# Nanobody design against Heme utilization protein

Target, Heme utilization protein: MEATMIRQAAVVLAAVGSVMAAGMAQAASFDGNWSVLLTTSKGNCDKAYRFPVLVSGGRISYAGQSGATAQGGVNPSGQVSARFARGGDTLAASGRVKGDFGMGTWQSPTRECAGSWTAEKR

Starting nanobody, numbered sequentially along the chain: QVQLQESGGGLVQAGGSLRLSCAASGNTSYILRMGWYRQAPGKEREFVAGILDDGNTRYADSVKGRFTISRDNAKNTVYLQMNSLKPEDTAVYYCAVVKLRSPGSLDFDQYWGQGTQVTVSS

Backbone model:
Amino acid sequence: MEATMIRQAAVVLAAVGSVMAAGMAQAASFDGNWSVLLTTSKGNCDKAYRFPVLVSGGRISYAGQSGATAQGGVNPSGQVSARFARGGDTLAASGRVKGDFGMGTWQSPTRECAGSWTAEKR
Amino acid sequence: QVQLQESGGGLVQAGGSLRLSCAASGNTSYILRMGWYRQAPGKEREFVAGILDDGNTRYADSVKGRFTISRDNAKNTVYLQMNSLKPEDTAVYYCAVVKLRSPGSLDFDQYWGQGTQVTVSS
Repeated sequence: MEATMIRQAAVVLAAVGSVMAAGMAQAASFDGNWSVLLTTSKGNCDKAYRFPVLVSGGRISYAGQSGATAQGGVNPSGQVSARFARGGDTLAASGRVKGDFGMGTWQSPTRECAGSWTAEKR
Repeated sequence: QVQLQESGGGLVQAGGSLRLSCAASGNTSYILRMGWYRQAPGKEREFVAGILDDGNTRYADSVKGRFTISRDNAKNTVYLQMNSLKPEDTAVYYCAVVKLRSPGSLDFDQYWGQGTQVTVSS
């Protein structure tokens, strides 16, 4: 991504070109609002929990009302790595997105729970 | 290797109802999610509704309470019951399926139907 942006000054694409958006698109193509469903397979956490996230420039942020924070992102190939925190609870998630769908696994060492997630772009 | 065939579209008066169907054929093993997207002229394709293999559903805010998604796993068929239709619902509706490449894998592919036109007259 950074190398592509450096080439923007020399290439037909990108910042002002009508075609450039495609050359940087993988991270940006996942940008938007996503609905994430967590499903618990291990531990006593809620069986299912749905919350919104925002992906912007490949970076993930929490978009719900609970005051959680998020770190992490989606790389150009669609690989997801994220951590969410609220108070003393933490959750780590990993997986993949393609097009308008994503899935993966999550774990929370502080809650001693784990499971899977799916995501659908809004 | 999944082929999707939508049916049930057409012209309907505002306030009316339609029921869309989409049957999956070919290699239908490990279908995780079936869903519907729509694209109005000049707009980007948007999510409408989705249903996972465990029955968990999600709807776009604009259709909640009016549309109902269901699936018959034995027939690999997803349905969208669309009630109280509005002119804003006019679009091509696309069936979409997410299929895992193997059980327990994070590798998945998304398949799309050719679309069916829904037109709601005022």

All structures and outcomes here come from computation, and no affinity was measured.

## CDR2 and the flanks of CDR3

Round 1 tried L52→K + D109→Q. Binder L52 in CDR2 lay against target T118, and D109 in CDR3 formed a salt bridge with target K98. The variant underperformed the starting design in silico and could not be placed reliably on the target. Putting charge into a nonpolar contact and neutralizing a salt bridge could each have contributed.

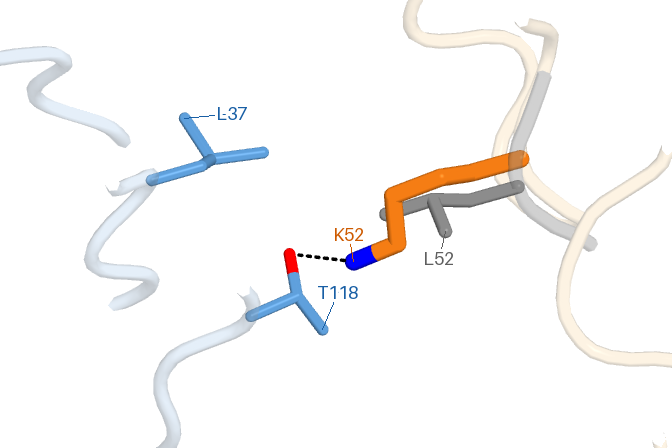
L52→K near target L37 and T118, with the old side chain gray, the new one orange and target residues blue. These views use one predicted model apiece and draw its polar contacts as dashes; some don't hold up in repeat predictions, and the text doesn't count them.

Round 2 made S105→Q + L106→T in CDR3, where S105 grazed target M103 and L106 rested on target G104. The modelled interaction was about as strong as before, and the start remained the running best. Q105 still only brushed M103, and T106 met both M103 and G104, while binder L52 lost target T118. This stretch seemed to tolerate polar side chains.

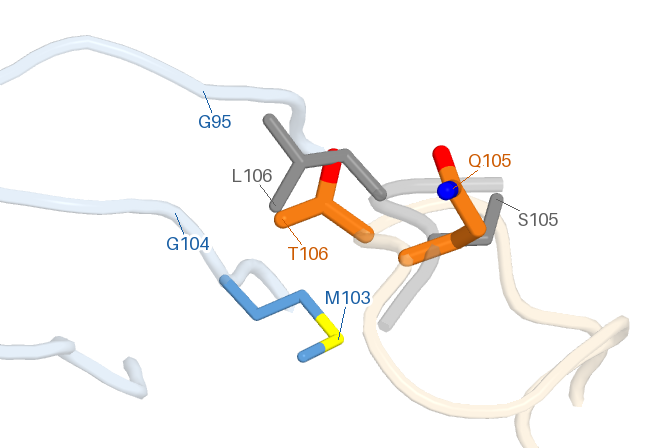
L106→T + S105→Q with target G95, M103 and G104.

Round 3 paired N56→D with S105→G. Binder N56 in CDR2 touched target L37 and hydrogen-bonded to target R50, while S105 skimmed target M103. The modelled interaction got weaker, leaving no dependable binding mode. Aspartate would ordinarily suit a nearby arginine, so the contacts did not explain this, though glycine may have loosened CDR3.

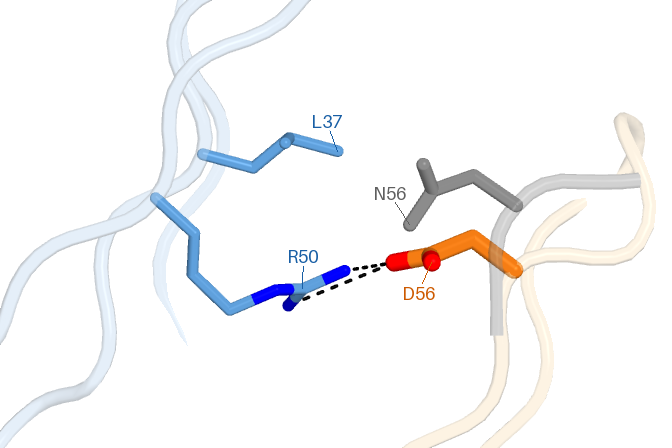
N56→D beside target L37 and R50.

In round 4, L52→G + R58→I changed CDR2. L52 covered target T118, while R58 touched target S35 and formed a salt bridge with target E120, close to the like charge of target R50. The pair underperformed the running best in silico, and its placement was uncertain. Glycine offers no side chain for packing and isoleucine no charge, so either loss might have mattered.

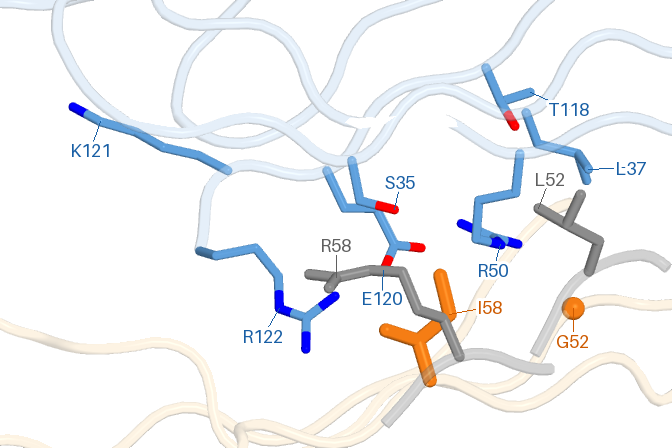
R58→I + L52→G among target S35, L37, R50, T118 and E120.

## Around target K98 and F101

Round 5 combined R101→L + F108→L in CDR3. Binder R101 sat near the like-charged target K98. F108 nestled among target R96, V97, K98, F101 and M103, with a backbone hydrogen bond to K98. A weaker modelled interaction followed, without a trustworthy pose. Removing a repulsion should have been harmless, which suggested that leucine could not fill the ring's place.

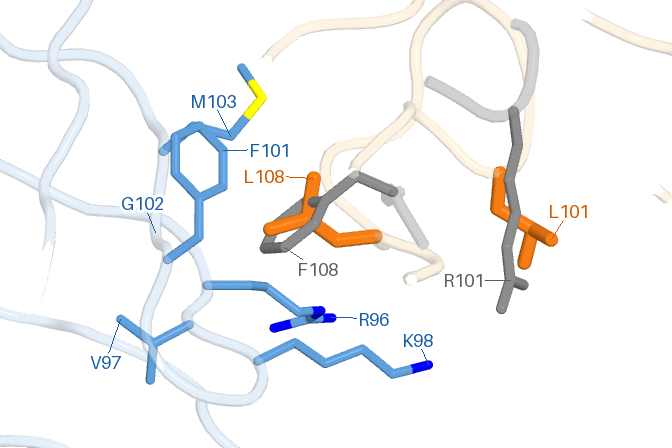
F108→L + R101→L with target R96, V97, K98, F101 and M103.

Round 6 tested R33→K + F108→L. Binder R33 in CDR1 leaned on target F101 and paired with target E120, and F108 occupied the patch around target V97. This variant underperformed in silico and had no convincing position. F108→L was shared with the previous round, but lysine's shorter reach and lack of a flat guanidinium group could also have hurt.

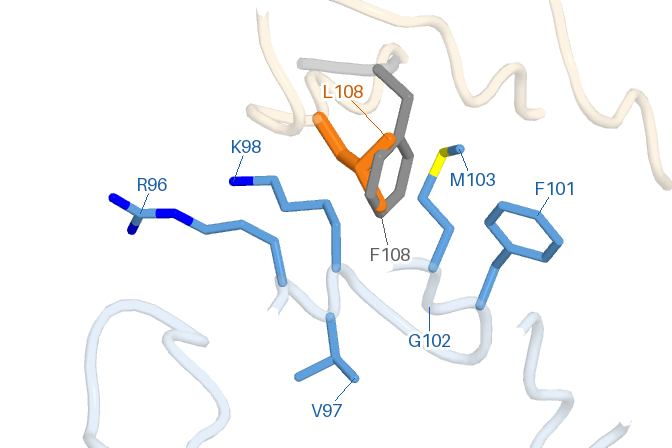
F108→L facing target R96, V97, K98, F101 and M103.

Round 7 brought R101→Q + F108→Y, replacing the charge near target K98 and the ring against target V97 and F101. The modelled interaction weakened, and the pose was unresolved. If position 108 was responsible, an aromatic ring alone was not enough, perhaps because the site had no room for a hydroxyl.

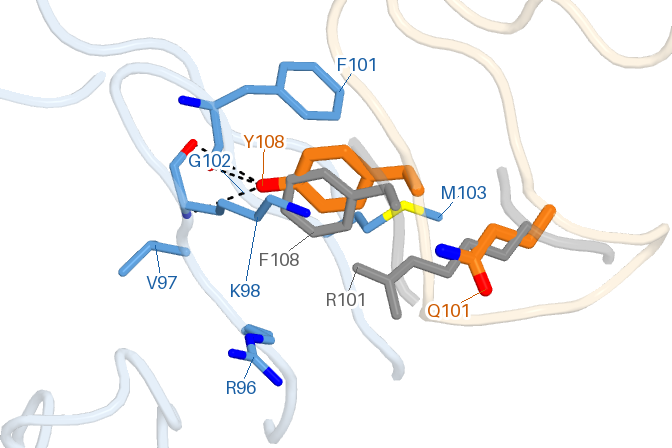
F108→Y + R101→Q with target R96, V97, K98, F101 and M103.

Round 8 introduced L32→W + R58→W. Binder L32 in CDR1 touched target F101 and M103, and R58 bridged to target E120. The design underperformed in silico, with no reliable arrangement of the two chains. Tryptophan may have been too bulky at either site.

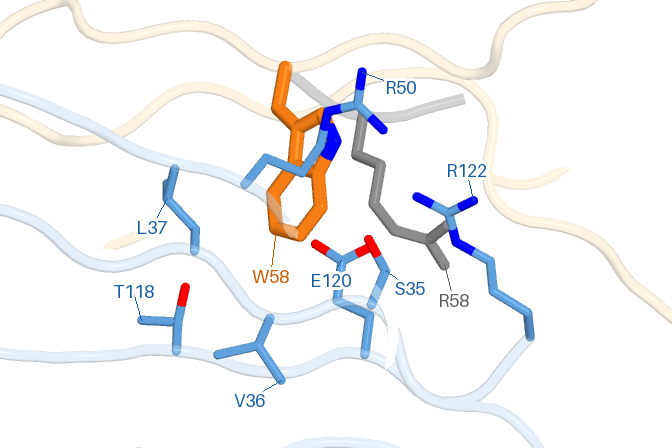
R58→W among target S35, L37, R50, E120 and R122.

## The loops along the target's strands

Round 9 made D53→W + L100→I. Binder D53 in CDR2 had no consistent partner, and L100 in CDR3 lay on target M103. The variant outperformed the start in silico and became the running best. I100 kept the M103 contact, and W53 lightly touched target T39 and T118.

Other contacts shifted too. Binder R33 gained a salt bridge with target D100, L52 moved from target T118 to E120, and R58 hydrogen-bonded to the backbone of target K121. Binder F47 lost target E120, and N56 lost target L37. The gain may have come from this reseating, though neither edit could be credited alone.

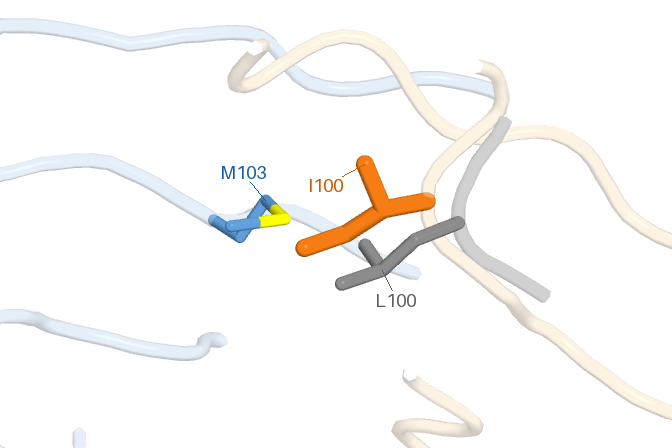
L100→I against target M103.

Round 10 tried R33→N + Q110→F. Binder R33 now formed salt bridges with target D100 and E120 and lay against target F101, while Q110 in CDR3 just reached D100. The modelled interaction got much weaker, and no pose could be trusted. Asparagine lacks arginine's charge and length, a plausible cause, although phenylalanine beside an acid may also have been unfavorable.

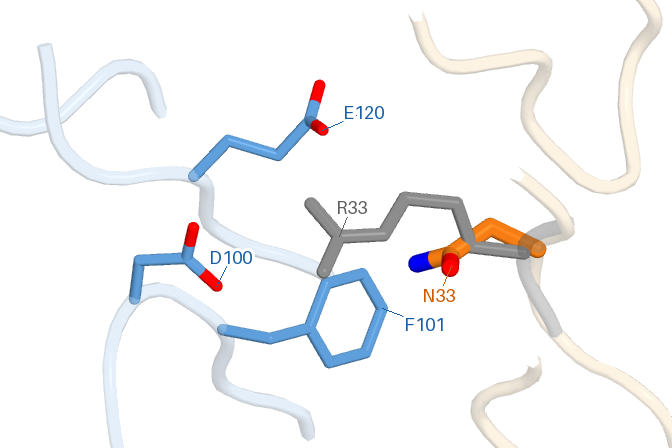
R33→N, laid onto the earlier design's pose, with target D100, F101 and E120.

Round 11 combined N56→D + L106→V. Binder N56 rested against target R50, and L106 against target M103 and G104. The variant performed on a par with the running best in silico and was not kept. D56 formed salt bridges with target R50 and R122 but approached the like-charged target E120. V106 retained only G104, and binder R58 lost its packing against E120. Gains and losses may have cancelled.

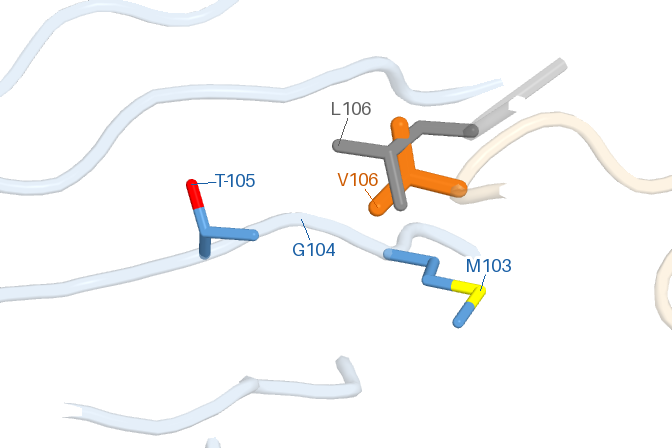
L106→V beside target M103, G104 and T105.

In round 12, R101→H + F108→A altered the binder arginine near target K98 and the ring contacting target R96, V97, K98, F101, G102 and M103. The design underperformed by a wide margin in silico and had no credible pose. Alanine would leave that patch largely uncovered, making it the likelier cause.

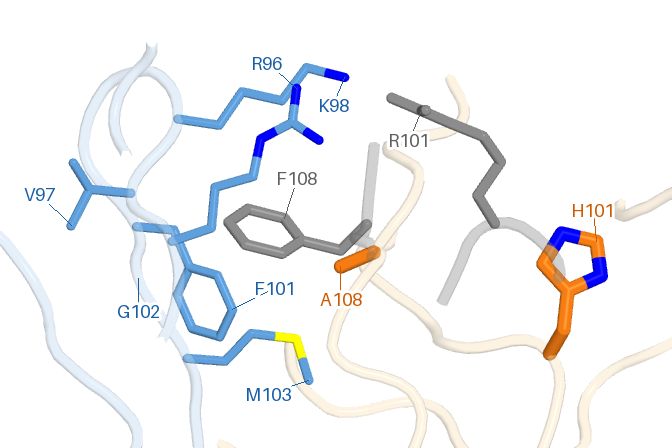
F108→A + R101→H with target R96, V97, K98, F101 and M103.

Round 13 paired L32→N with N56→D, where binder L32 touched target F101 and N56 touched target R50. The result was a far weaker modelled interaction and an uncertain placement. Since D56 had been tolerated in round 11, suspicion fell on setting a polar amide against the target's aromatic ring.

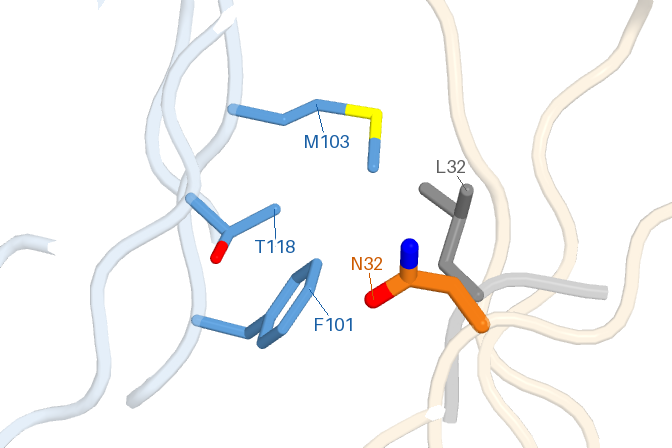
L32→N near target F101, M103 and T118.

Round 14 tested R33→K + L106→I. Binder R33 engaged target D100, F101 and E120, and L106 lay on target M103 and G104. The pair underperformed heavily in silico, with no reliable binding mode. Position 106 had accepted threonine and valine, so lysine was the likelier problem. Positive charge alone apparently could not replace arginine's shape and hydrogen bonding.

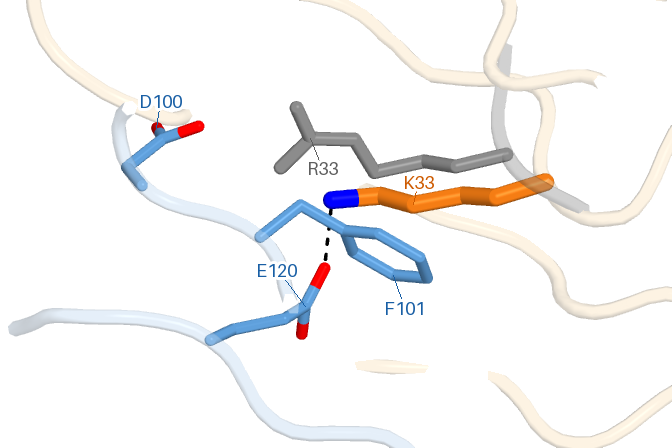
R33→K with target D100, F101 and E120.

## CDR2 beside target R50 and R122

Round 15 made R58→Y + R101→S. Binder R58 lay against target E120 and R122, forming a salt bridge with the former but sharing the latter's charge, and hydrogen-bonded to the backbone of target K121. R101 remained near target K98. The modelled interaction got much stronger, and this variant became the running best.

Y58 kept the packing against E120 and R122, S101 had no regular partner, and binder R33 lost its E120 salt bridge. Both edits removed positive charge near basic target residues, which plausibly outweighed the lost bonds. The result also suggested that the earlier R101 variants had suffered from their accompanying F108 edits.

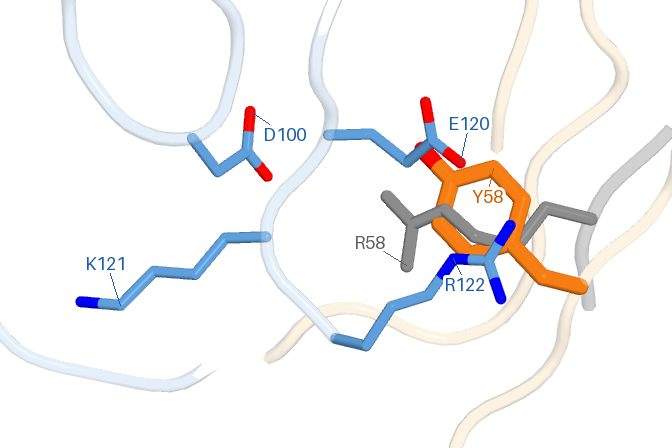
R58→Y with target D100, E120, K121 and R122.

Round 16 applied D54→N + N56→D in CDR2. Binder D54 formed a salt bridge with target R50, while N56 grazed target R50 and R122. The variant outperformed the running best in silico and replaced it. D56 took over the R50 salt bridge, and N54 brushed target L37 and R50. Position 56 may have been the better place for the acid, but the mixed outcomes with D56 indicated that its value depended on context.

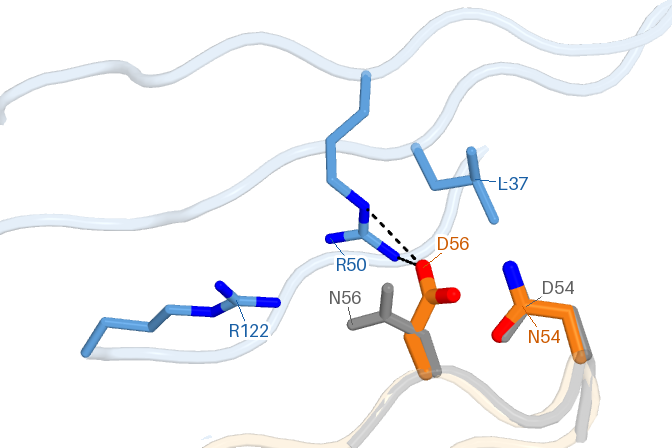
D54→N + N56→D with target L37, R50 and R122.

## The whole interface

The best design overall carried D53→W + D54→N + N56→D + R58→Y + L100→I + R101→S. It far outperformed the start in silico, and its interface was predicted with confidence.

Final nanobody: QVQLQESGGGLVQAGGSLRLSCAASGNTSYILRMGWYRQAPGKEREFVAGILWNGDTYYADSVKGRFTISRDNAKNTVYLQMNSLKPEDTAVYYCAVVKISSPGSLDFDQYWGQGTQVTVSS

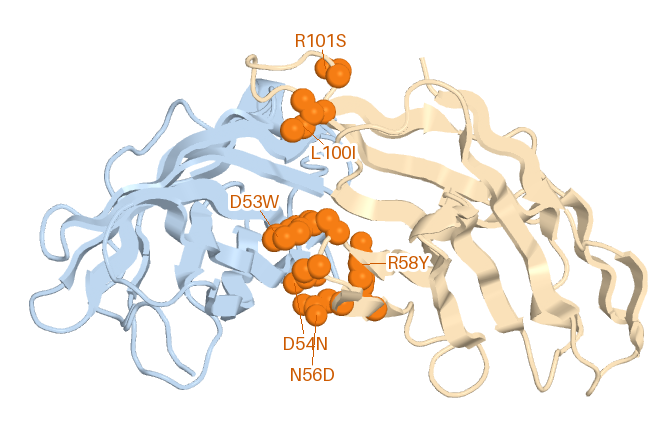
The whole final complex, with the target pale blue, the binder pale orange and side chains that differ from the start as orange spheres.

The predictions favored a hydrophobic center, with binder F108 against the target's R96 to M103 stretch, L32 and V98 on target F101, and I100 and L106 on target M103. Around it they favored matched charges: binder R33 with target D100, D107 and D109 with target K98, and D56 with target R50. Binder Y37 added a hydrogen bond to target D100. CDR2 supplied further packing, through W53 on target L37, L52 on target E120, and Y58 on target E120 and R122.

The predictions argued against replacing binder L32, R33, L52 or F108, since every variant that did so underperformed, even with conservative edits at 33 and 108. They also favored avoiding positive charge at binder positions 58 and 101, near target R122 and K98. Because edits always came in pairs, these preferences for single positions remained inferences.